# Side-chain recognition in a minibinder for DNA polymerase III subunit psi

The target is DNA polymerase III subunit psi from Vibrio.

Target sequence: MSFRQQDYLQEMGIQRWILHRPQLVHGVSSQTVDLEDSCQLLIVSPVLPEGKFATLFEKVLKSFSVAADESMYIHPENLHRLGKHALKWVWFAGCQPVEGIAPRQLVSPLLSLIEGNPLHRRELWRQICAYQESDV

Starting minibinder: SRRELRRLRSELTILLHDFKAYLLIMGPWPGVPGSMSPQELRDFLAEARAQRPEIAETIRELRAAAQQ

A model of the two together, with the target as the first chain:
Amino acid sequence: MSFRQQDYLQEMGIQRWILHRPQLVHGVSSQTVDLEDSCQLLIVSPVLPEGKFATLFEKVLKSFSVAADESMYIHPENLHRLGKHALKWVWFAGCQPVEGIAPRQLVSPLLSLIEGNPLHRRELWRQICAYQESDV
Amino acid sequence: SRRELRRLRSELTILLHDFKAYLLIMGPWPGVPGSMSPQELRDFLAEARAQRPEIAETIRELRAAAQQ
Repeated sequence: MSFRQQDYLQEMGIQRWILHRPQLVHGVSSQTVDLEDSCQLLIVSPVLPEGKFATLFEKVLKSFSVAADESMYIHPENLHRLGKHALKWVWFAGCQPVEGIAPRQLVSPLLSLIEGNPLHRRELWRQICAYQESDV
Repeated sequence: SRRELRRLRSELTILLHDFKAYLLIMGPWPGVPGSMSPQELRDFLAEARAQRPEIAETIRELRAAAQQ
């Protein structure tokens, strides 16, 4: 096999969220959570991306050159706990967007609703392409 | 001219980024059961080919500009 168990977890990226920041995934806490400066993208969704939807999430990030280990998940109920960060992107998947978190915003249905729906996928593609034009 | 070369390189960069995003988002997702039927794959490949004429034209223009 071309990678170790530790490398597998790191390449999937998303399981790392549970191991490092379980309070953003599982529970409600009053504590503010700062994100590492290397964290470029926050996905905000009532559903944690897992399995094939983690694969979808990682492929979408790759389309605008964000690695899975540069991302973090937060449940919308916990978004008020977000502290210091250097996010470039925020992605609202299946919830109402909140302005002012990052300079670039993606809005979509739940990842489970995007899978197999080409209209939802095309709308996501359109949003991403709009930002790539401004980058060049 | 150098200005035209920069413009064409910028245009090519945009087109390649858009095409990469299209392939990743609209294409088959390995490991996802039921990701594409044969007809869906044919439609995807036809649309992906339609994106390539702009890329090929921009490459031809870049080569011509570089020889001036």

All structures and binding outcomes here are computed predictions, with no experimental measurements behind them.

## Candidate 1: S10→R, H17→L, W29→D

S10→R, H17→L and W29→D are evaluated together against the starting design, and the prediction is strongly favorable. In the binder's loop, W29 lies against target L56, K59, E115 and R121. D29 instead forms salt bridges with K59 and R121, despite the nearby negative charge of E115. On helix 1, S10 only grazes target V136, whereas R10 hydrogen-bonds to the backbone of E133 and V136. L17 keeps the histidine's contact with target Q132, while binder G27 loses its backbone hydrogen bond to target R121.

The new polar contacts plausibly help, but no mutation can be credited alone. All three enter the baseline, the best design so far.

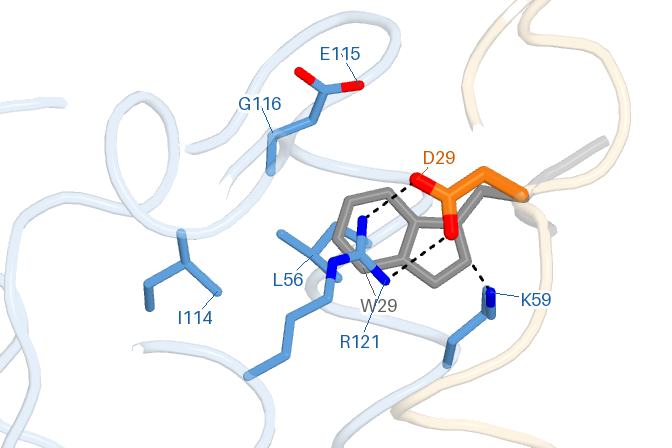
W29→D near target L56, K59, E115 and R121, with the old side chain gray, the new one orange and target residues blue. Dashes in these pictures mark polar contacts in a single prediction; the description keeps to bonds found in a majority of the models.

## Candidate 2: E47→Y

On mutation E47→Y, predicted binding deteriorates sharply. E47, on binder helix 2, forms a salt bridge with target R122. Neutral, bulky tyrosine cannot reproduce that pairing, which may explain why the variant has no reliable placement on the target. E47 stays.

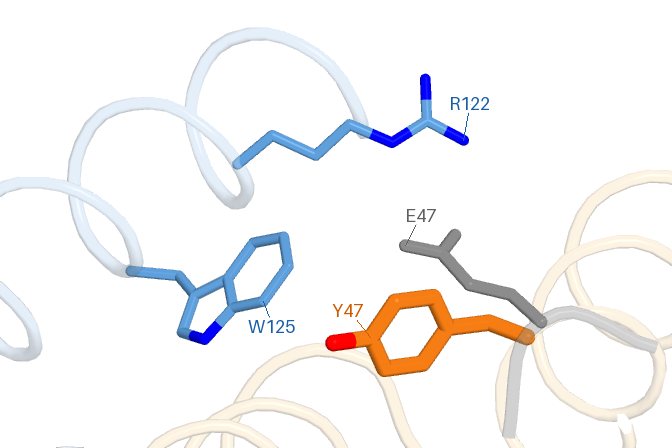
E47→Y beside target R122 and W125.

## Candidate 3: V32→M

With V32→M in place, modelled binding is far weaker than for the baseline. Loop residue V32 rests against target K52, and the methionine variant finds no convincing orientation. A short, branched side chain may fit better than a long, flexible one. V32 is retained.

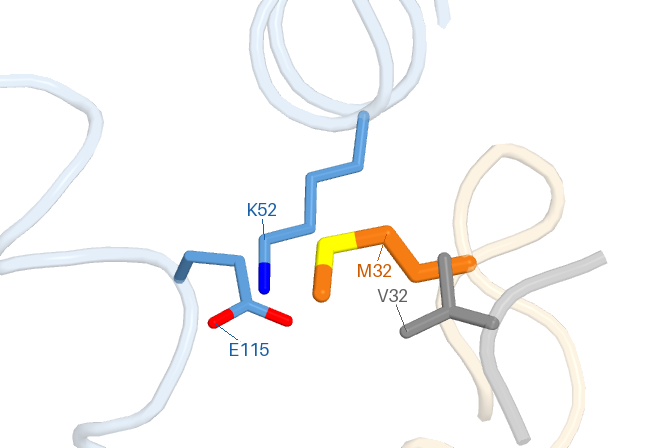
V32→M laid onto the baseline pose, near target K52 and E115.

## Candidate 4: D29→Y

For D29→Y, the computed verdict is strongly unfavorable. Tyrosine removes the loop charge that pairs with target K59 and R121, and the bound arrangement becomes uncertain. This single mutation supports a role for the carboxylate, and D29 stays.

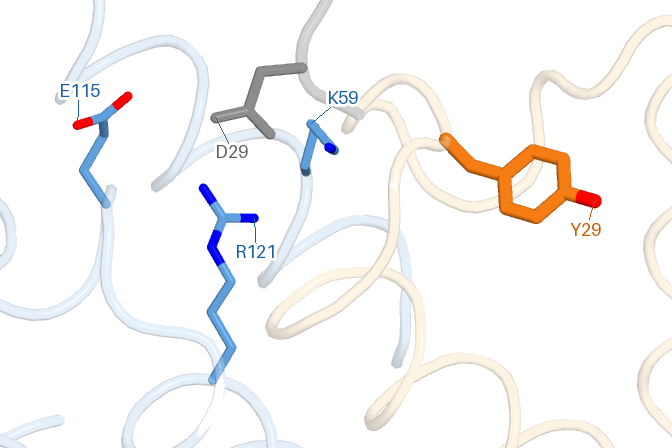
D29→Y laid onto the baseline pose, near target K59, E115 and R121.

## Candidate 5: I14→V, P28→I, E47→S

Under I14→V, P28→I and E47→S, predicted binding falls steeply. In the baseline, I14 contacts target E133 and V136, the P28 backbone hydrogen-bonds to target K59, and E47 pairs with target R122. The variant cannot be placed reliably. Losing the salt bridge is a plausible cause, as in candidate 2, but the effects cannot be separated. None is kept.

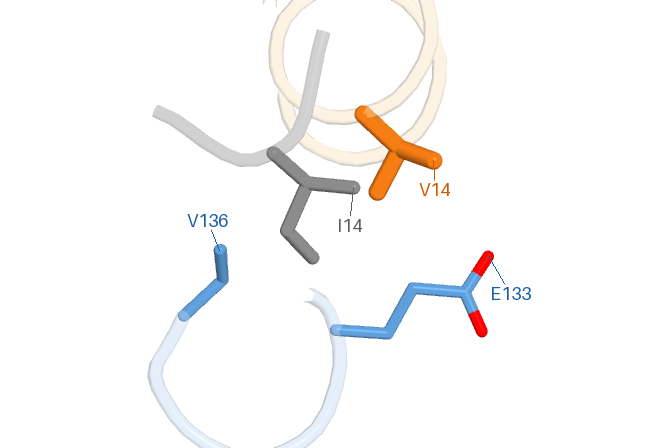
I14→V beside target E133 and V136.

## Candidate 6: D18→E

With D18→E, binding is predicted to be stronger than for the baseline. Both acids, on helix 1, make a backbone hydrogen bond to target W125, touch C129 and sit near the like-charged E133, so the contacts do not explain the gain. Glutamate's greater preference for helices may contribute. E18 joins the baseline.

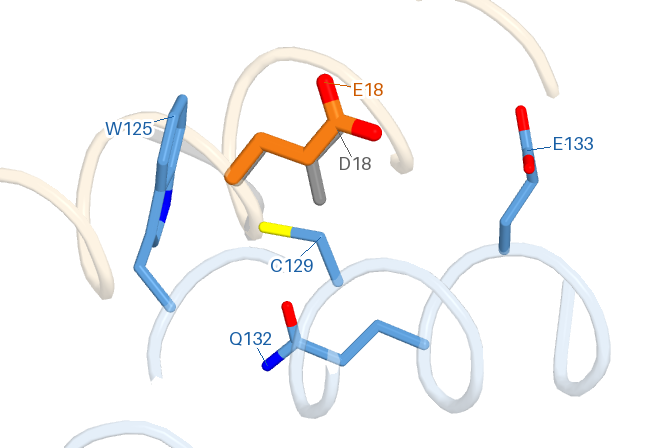
D18→E among target W125, C129, Q132 and E133.

## Candidate 7: R10→F, K20→E, P28→E

R10→F, K20→E and P28→E are assessed together, and the prediction is strongly unfavorable, with no dependable bound geometry. Phenylalanine cannot donate R10's hydrogen bonds to the target backbone. Glutamate reverses the charge of K20, which bonds to target S65 and the K62 backbone, and replacing P28 may loosen the loop beside target K59. Any of these could matter, and the baseline stands.

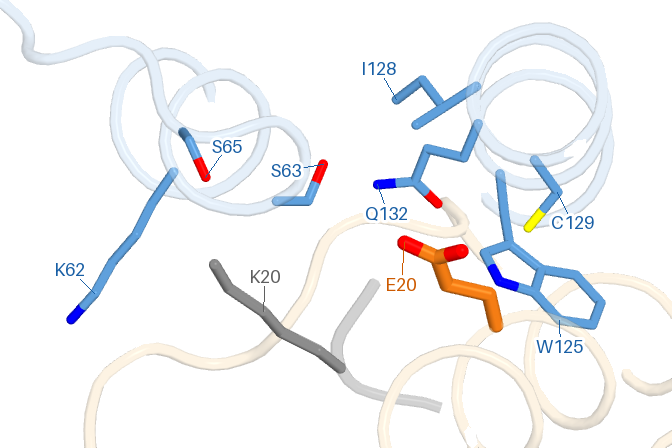
K20→E laid onto the baseline pose, with target residues including K62, S63 and S65.

## Candidate 8: L5→R, E18→Q, A21→P

After L5→R, E18→Q and A21→P, all on helix 1, computed binding drops far below the baseline. L5 has no lasting target contact, E18 sits by target W125 and C129, and A21 only brushes target S63, W125 and Q132. The variant's placement is unresolved. Proline may disrupt the helix, although its effect is not isolated. All three are discarded.

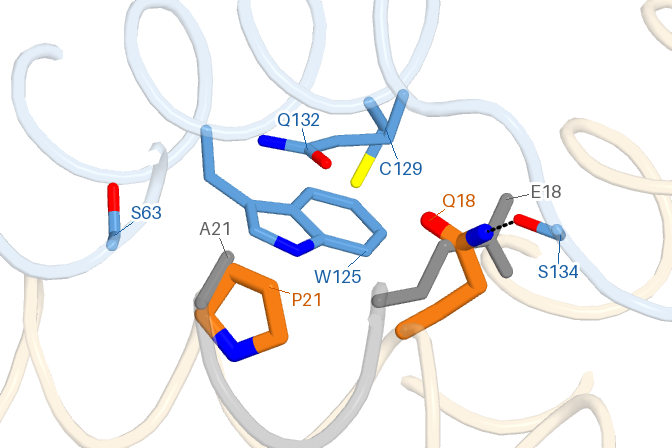
E18→Q and A21→P near target S63, W125, C129 and Q132.

## Candidate 9: P53→A

With P53→A in place, modelled binding is stronger. Neither residue makes a persistent target contact from this position on helix 2, so the benefit is presumably indirect. Alanine restores the backbone NH that proline lacks and may steady the helix. A53 is carried forward.

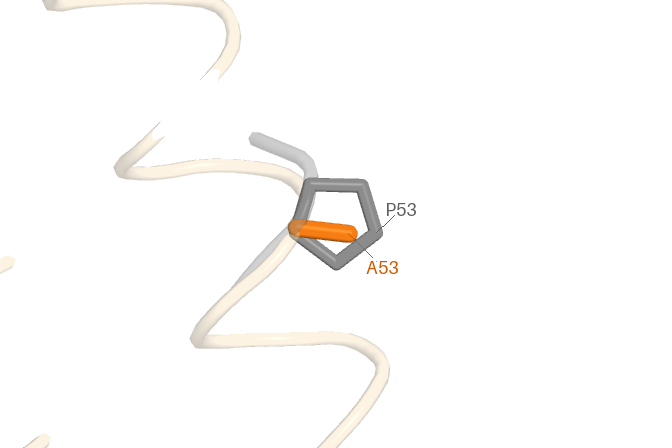
P53→A, with no target residue close enough to be drawn.

## Candidate 10: K20→E, Y22→D, I25→W

The prediction for K20→E, Y22→D and I25→W is strongly unfavorable, and the binder sits differently. Position 20 trades its hydrogen bond with target S65 for one with W125, while position 22 leaves W125 for a salt bridge with target R121. I25 nestles among target V60, S63, R121 and W125; the larger W25 also reaches L124 and I128 but loses the backbone bond to R121. The new contacts apparently fail to compensate for the original fit of helix 1, and none of the mutations is kept.

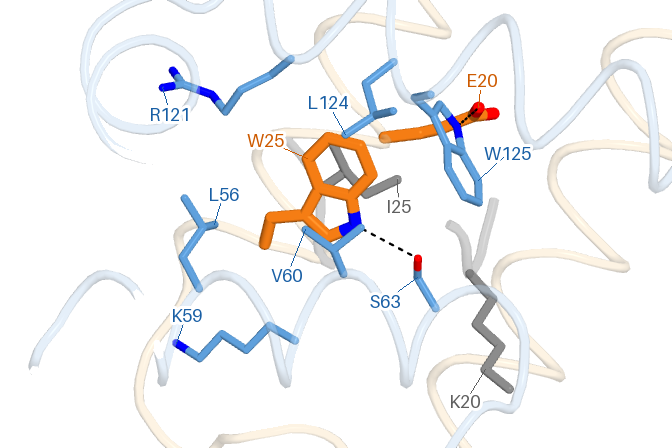
I25→W and K20→E near target V60, S63, R121, L124 and W125.

## Candidate 11: E40→L

On mutation E40→L, predicted binding holds steady. Either side chain leans from helix 2 onto target P118, suggesting that this contact does not depend on charge. The baseline keeps E40.

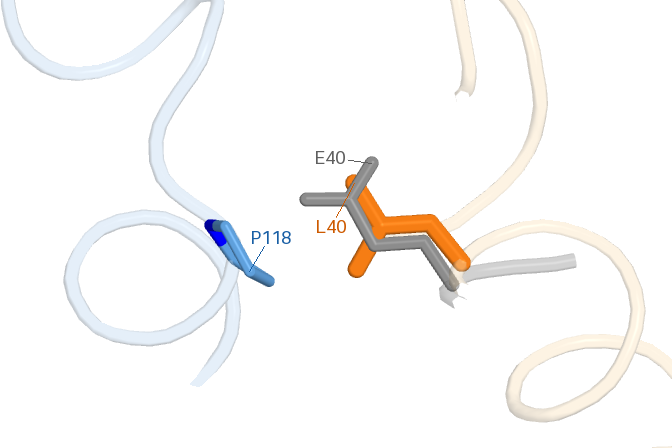
E40→L beside target P118.

## Candidate 12: D29→P

With D29→P, binding is expected to be far weaker. The salt bridges to target K59 and R121 vanish, leaving only glancing contact with E115 and R121. Binder L24 also loses its backbone bond to K59, and I25 its contact with target V60. As with tyrosine, removing the charge seems to cost more than any relief of repulsion from E115 returns. D29 remains.

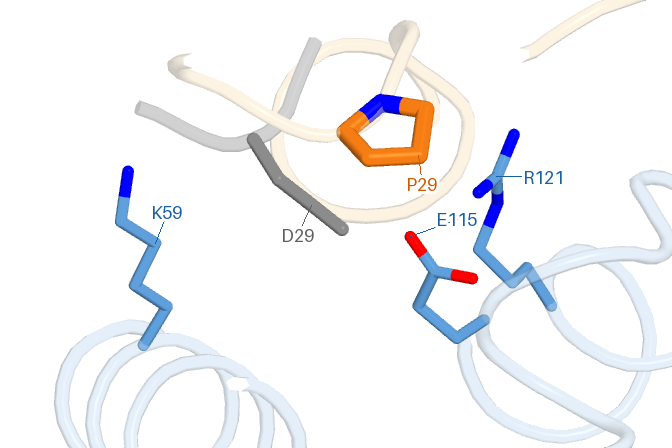
D29→P near target K59, E115 and R121.

## Candidate 13: P30→H

P30→H is evaluated alone, and the computed effect is strongly unfavorable. P30 lies against target K59, whereas H30 meets target E115 and the binder shifts. Binder L24 and P28 both lose their backbone bonds to K59, suggesting that proline holds the loop in a shape that supports them. P30 stays.

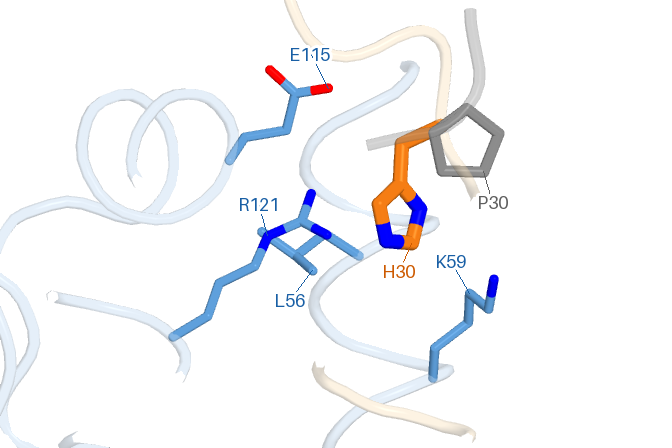
P30→H, with the old binder laid onto the new pose, near target L56, K59, E115 and R121.

## Candidate 14: Y22→K, L24→Y, M26→D

Under Y22→K, L24→Y and M26→D, predicted binding deteriorates severely, and no clear binding mode emerges. In the baseline, Y22 meets target W125, L24 meets target K62 and S63, and M26 spans target P118, R121 and R122. Two new charges and a bulkier ring probably spoil this packing, even with arginines near D26. The individual costs are unknown, and the baseline is unchanged.

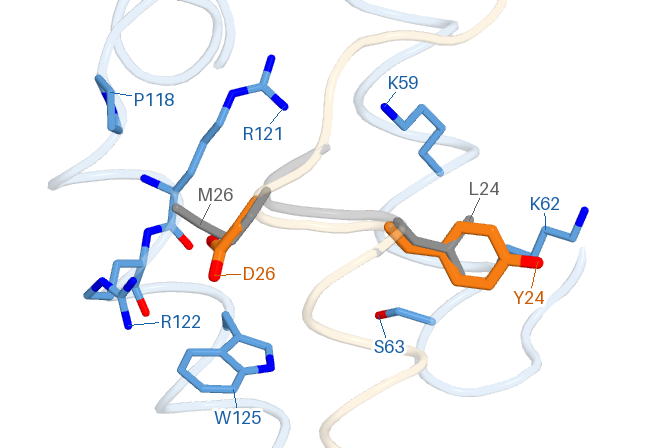
L24→Y and M26→D laid onto the baseline pose, near target K62, S63, P118, R121 and R122.

## Candidate 15: K20→H

With K20→H in place, modelled binding is about the same as for the baseline. A hydrogen bond to target S65 gives way to contact with target S63, so neither that bond nor lysine itself appears essential. K20 is retained.

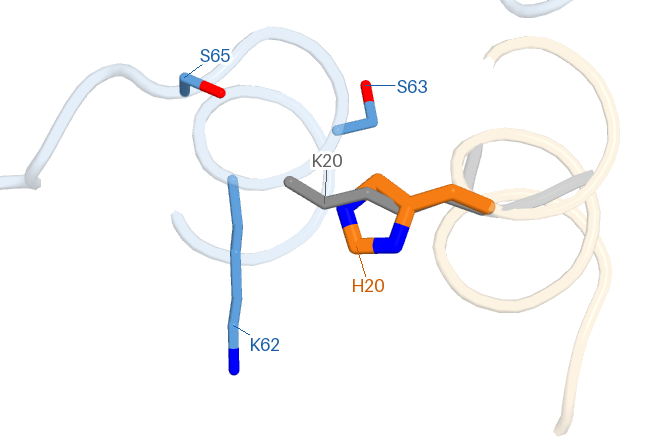
K20→H beside target K62, S63 and S65.

## Candidate 16: L17→H, L24→Q, P28→Y

For L17→H, L24→Q and P28→Y, the prediction is strongly unfavorable, and the variant's position is uncertain. Histidine returns beside target Q132, polar glutamine replaces the leucine against target K62 and S63, and the loop loses a proline that bonds to target K59. Poorer packing and a looser loop are both possible causes. None of the three is adopted.

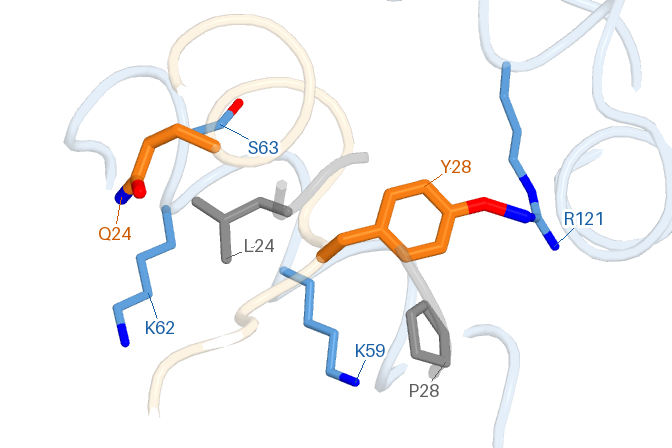
L24→Q and P28→Y near target K59, K62, S63 and R121.

## The resulting design: S10→R, H17→L, D18→E, W29→D, P53→A

Candidate 9 is the best design overall, with predicted binding far stronger than that of the start and a confidently modelled interface.

Final sequence: SRRELRRLRRELTILLLEFKAYLLIMGPDPGVPGSMSPQELRDFLAEARAQRAEIAETIRELRAAAQQ

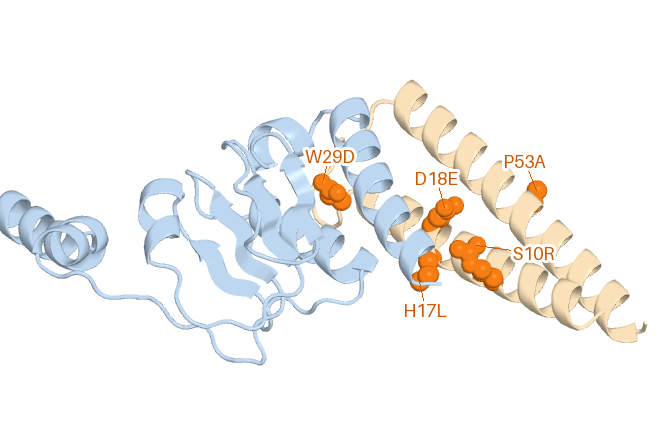
The final complex, with the target pale blue, the binder pale orange and side chains that differ from the start as orange spheres.

## What the target asks of a binder

The predictions favor acidic side chains facing the target's basic ones: D29 against K59 and R121, and E47 against R122. Every tested single replacement of these acids is very costly. The loop also appears to need rigid P30 and compact V32.

On helix 1, the favored design presents hydrophobic or aromatic Y22, L24, I25 and M26 to the target surface around S63, R121 and W125, while R10 donates hydrogen bonds to the target backbone. Support for these residues, and for I14, L17 and P28, comes only from combined mutations. Helix-friendly E18 and A53 each improve predicted binding without new contacts of their own, and positions 20 and 40 tolerate histidine and leucine, respectively.

The predictions argue against removing the salt bridges or placing larger residues at 30 and 32, and, more tentatively, against prolines within the helices and added charge or bulk in the hydrophobic patch.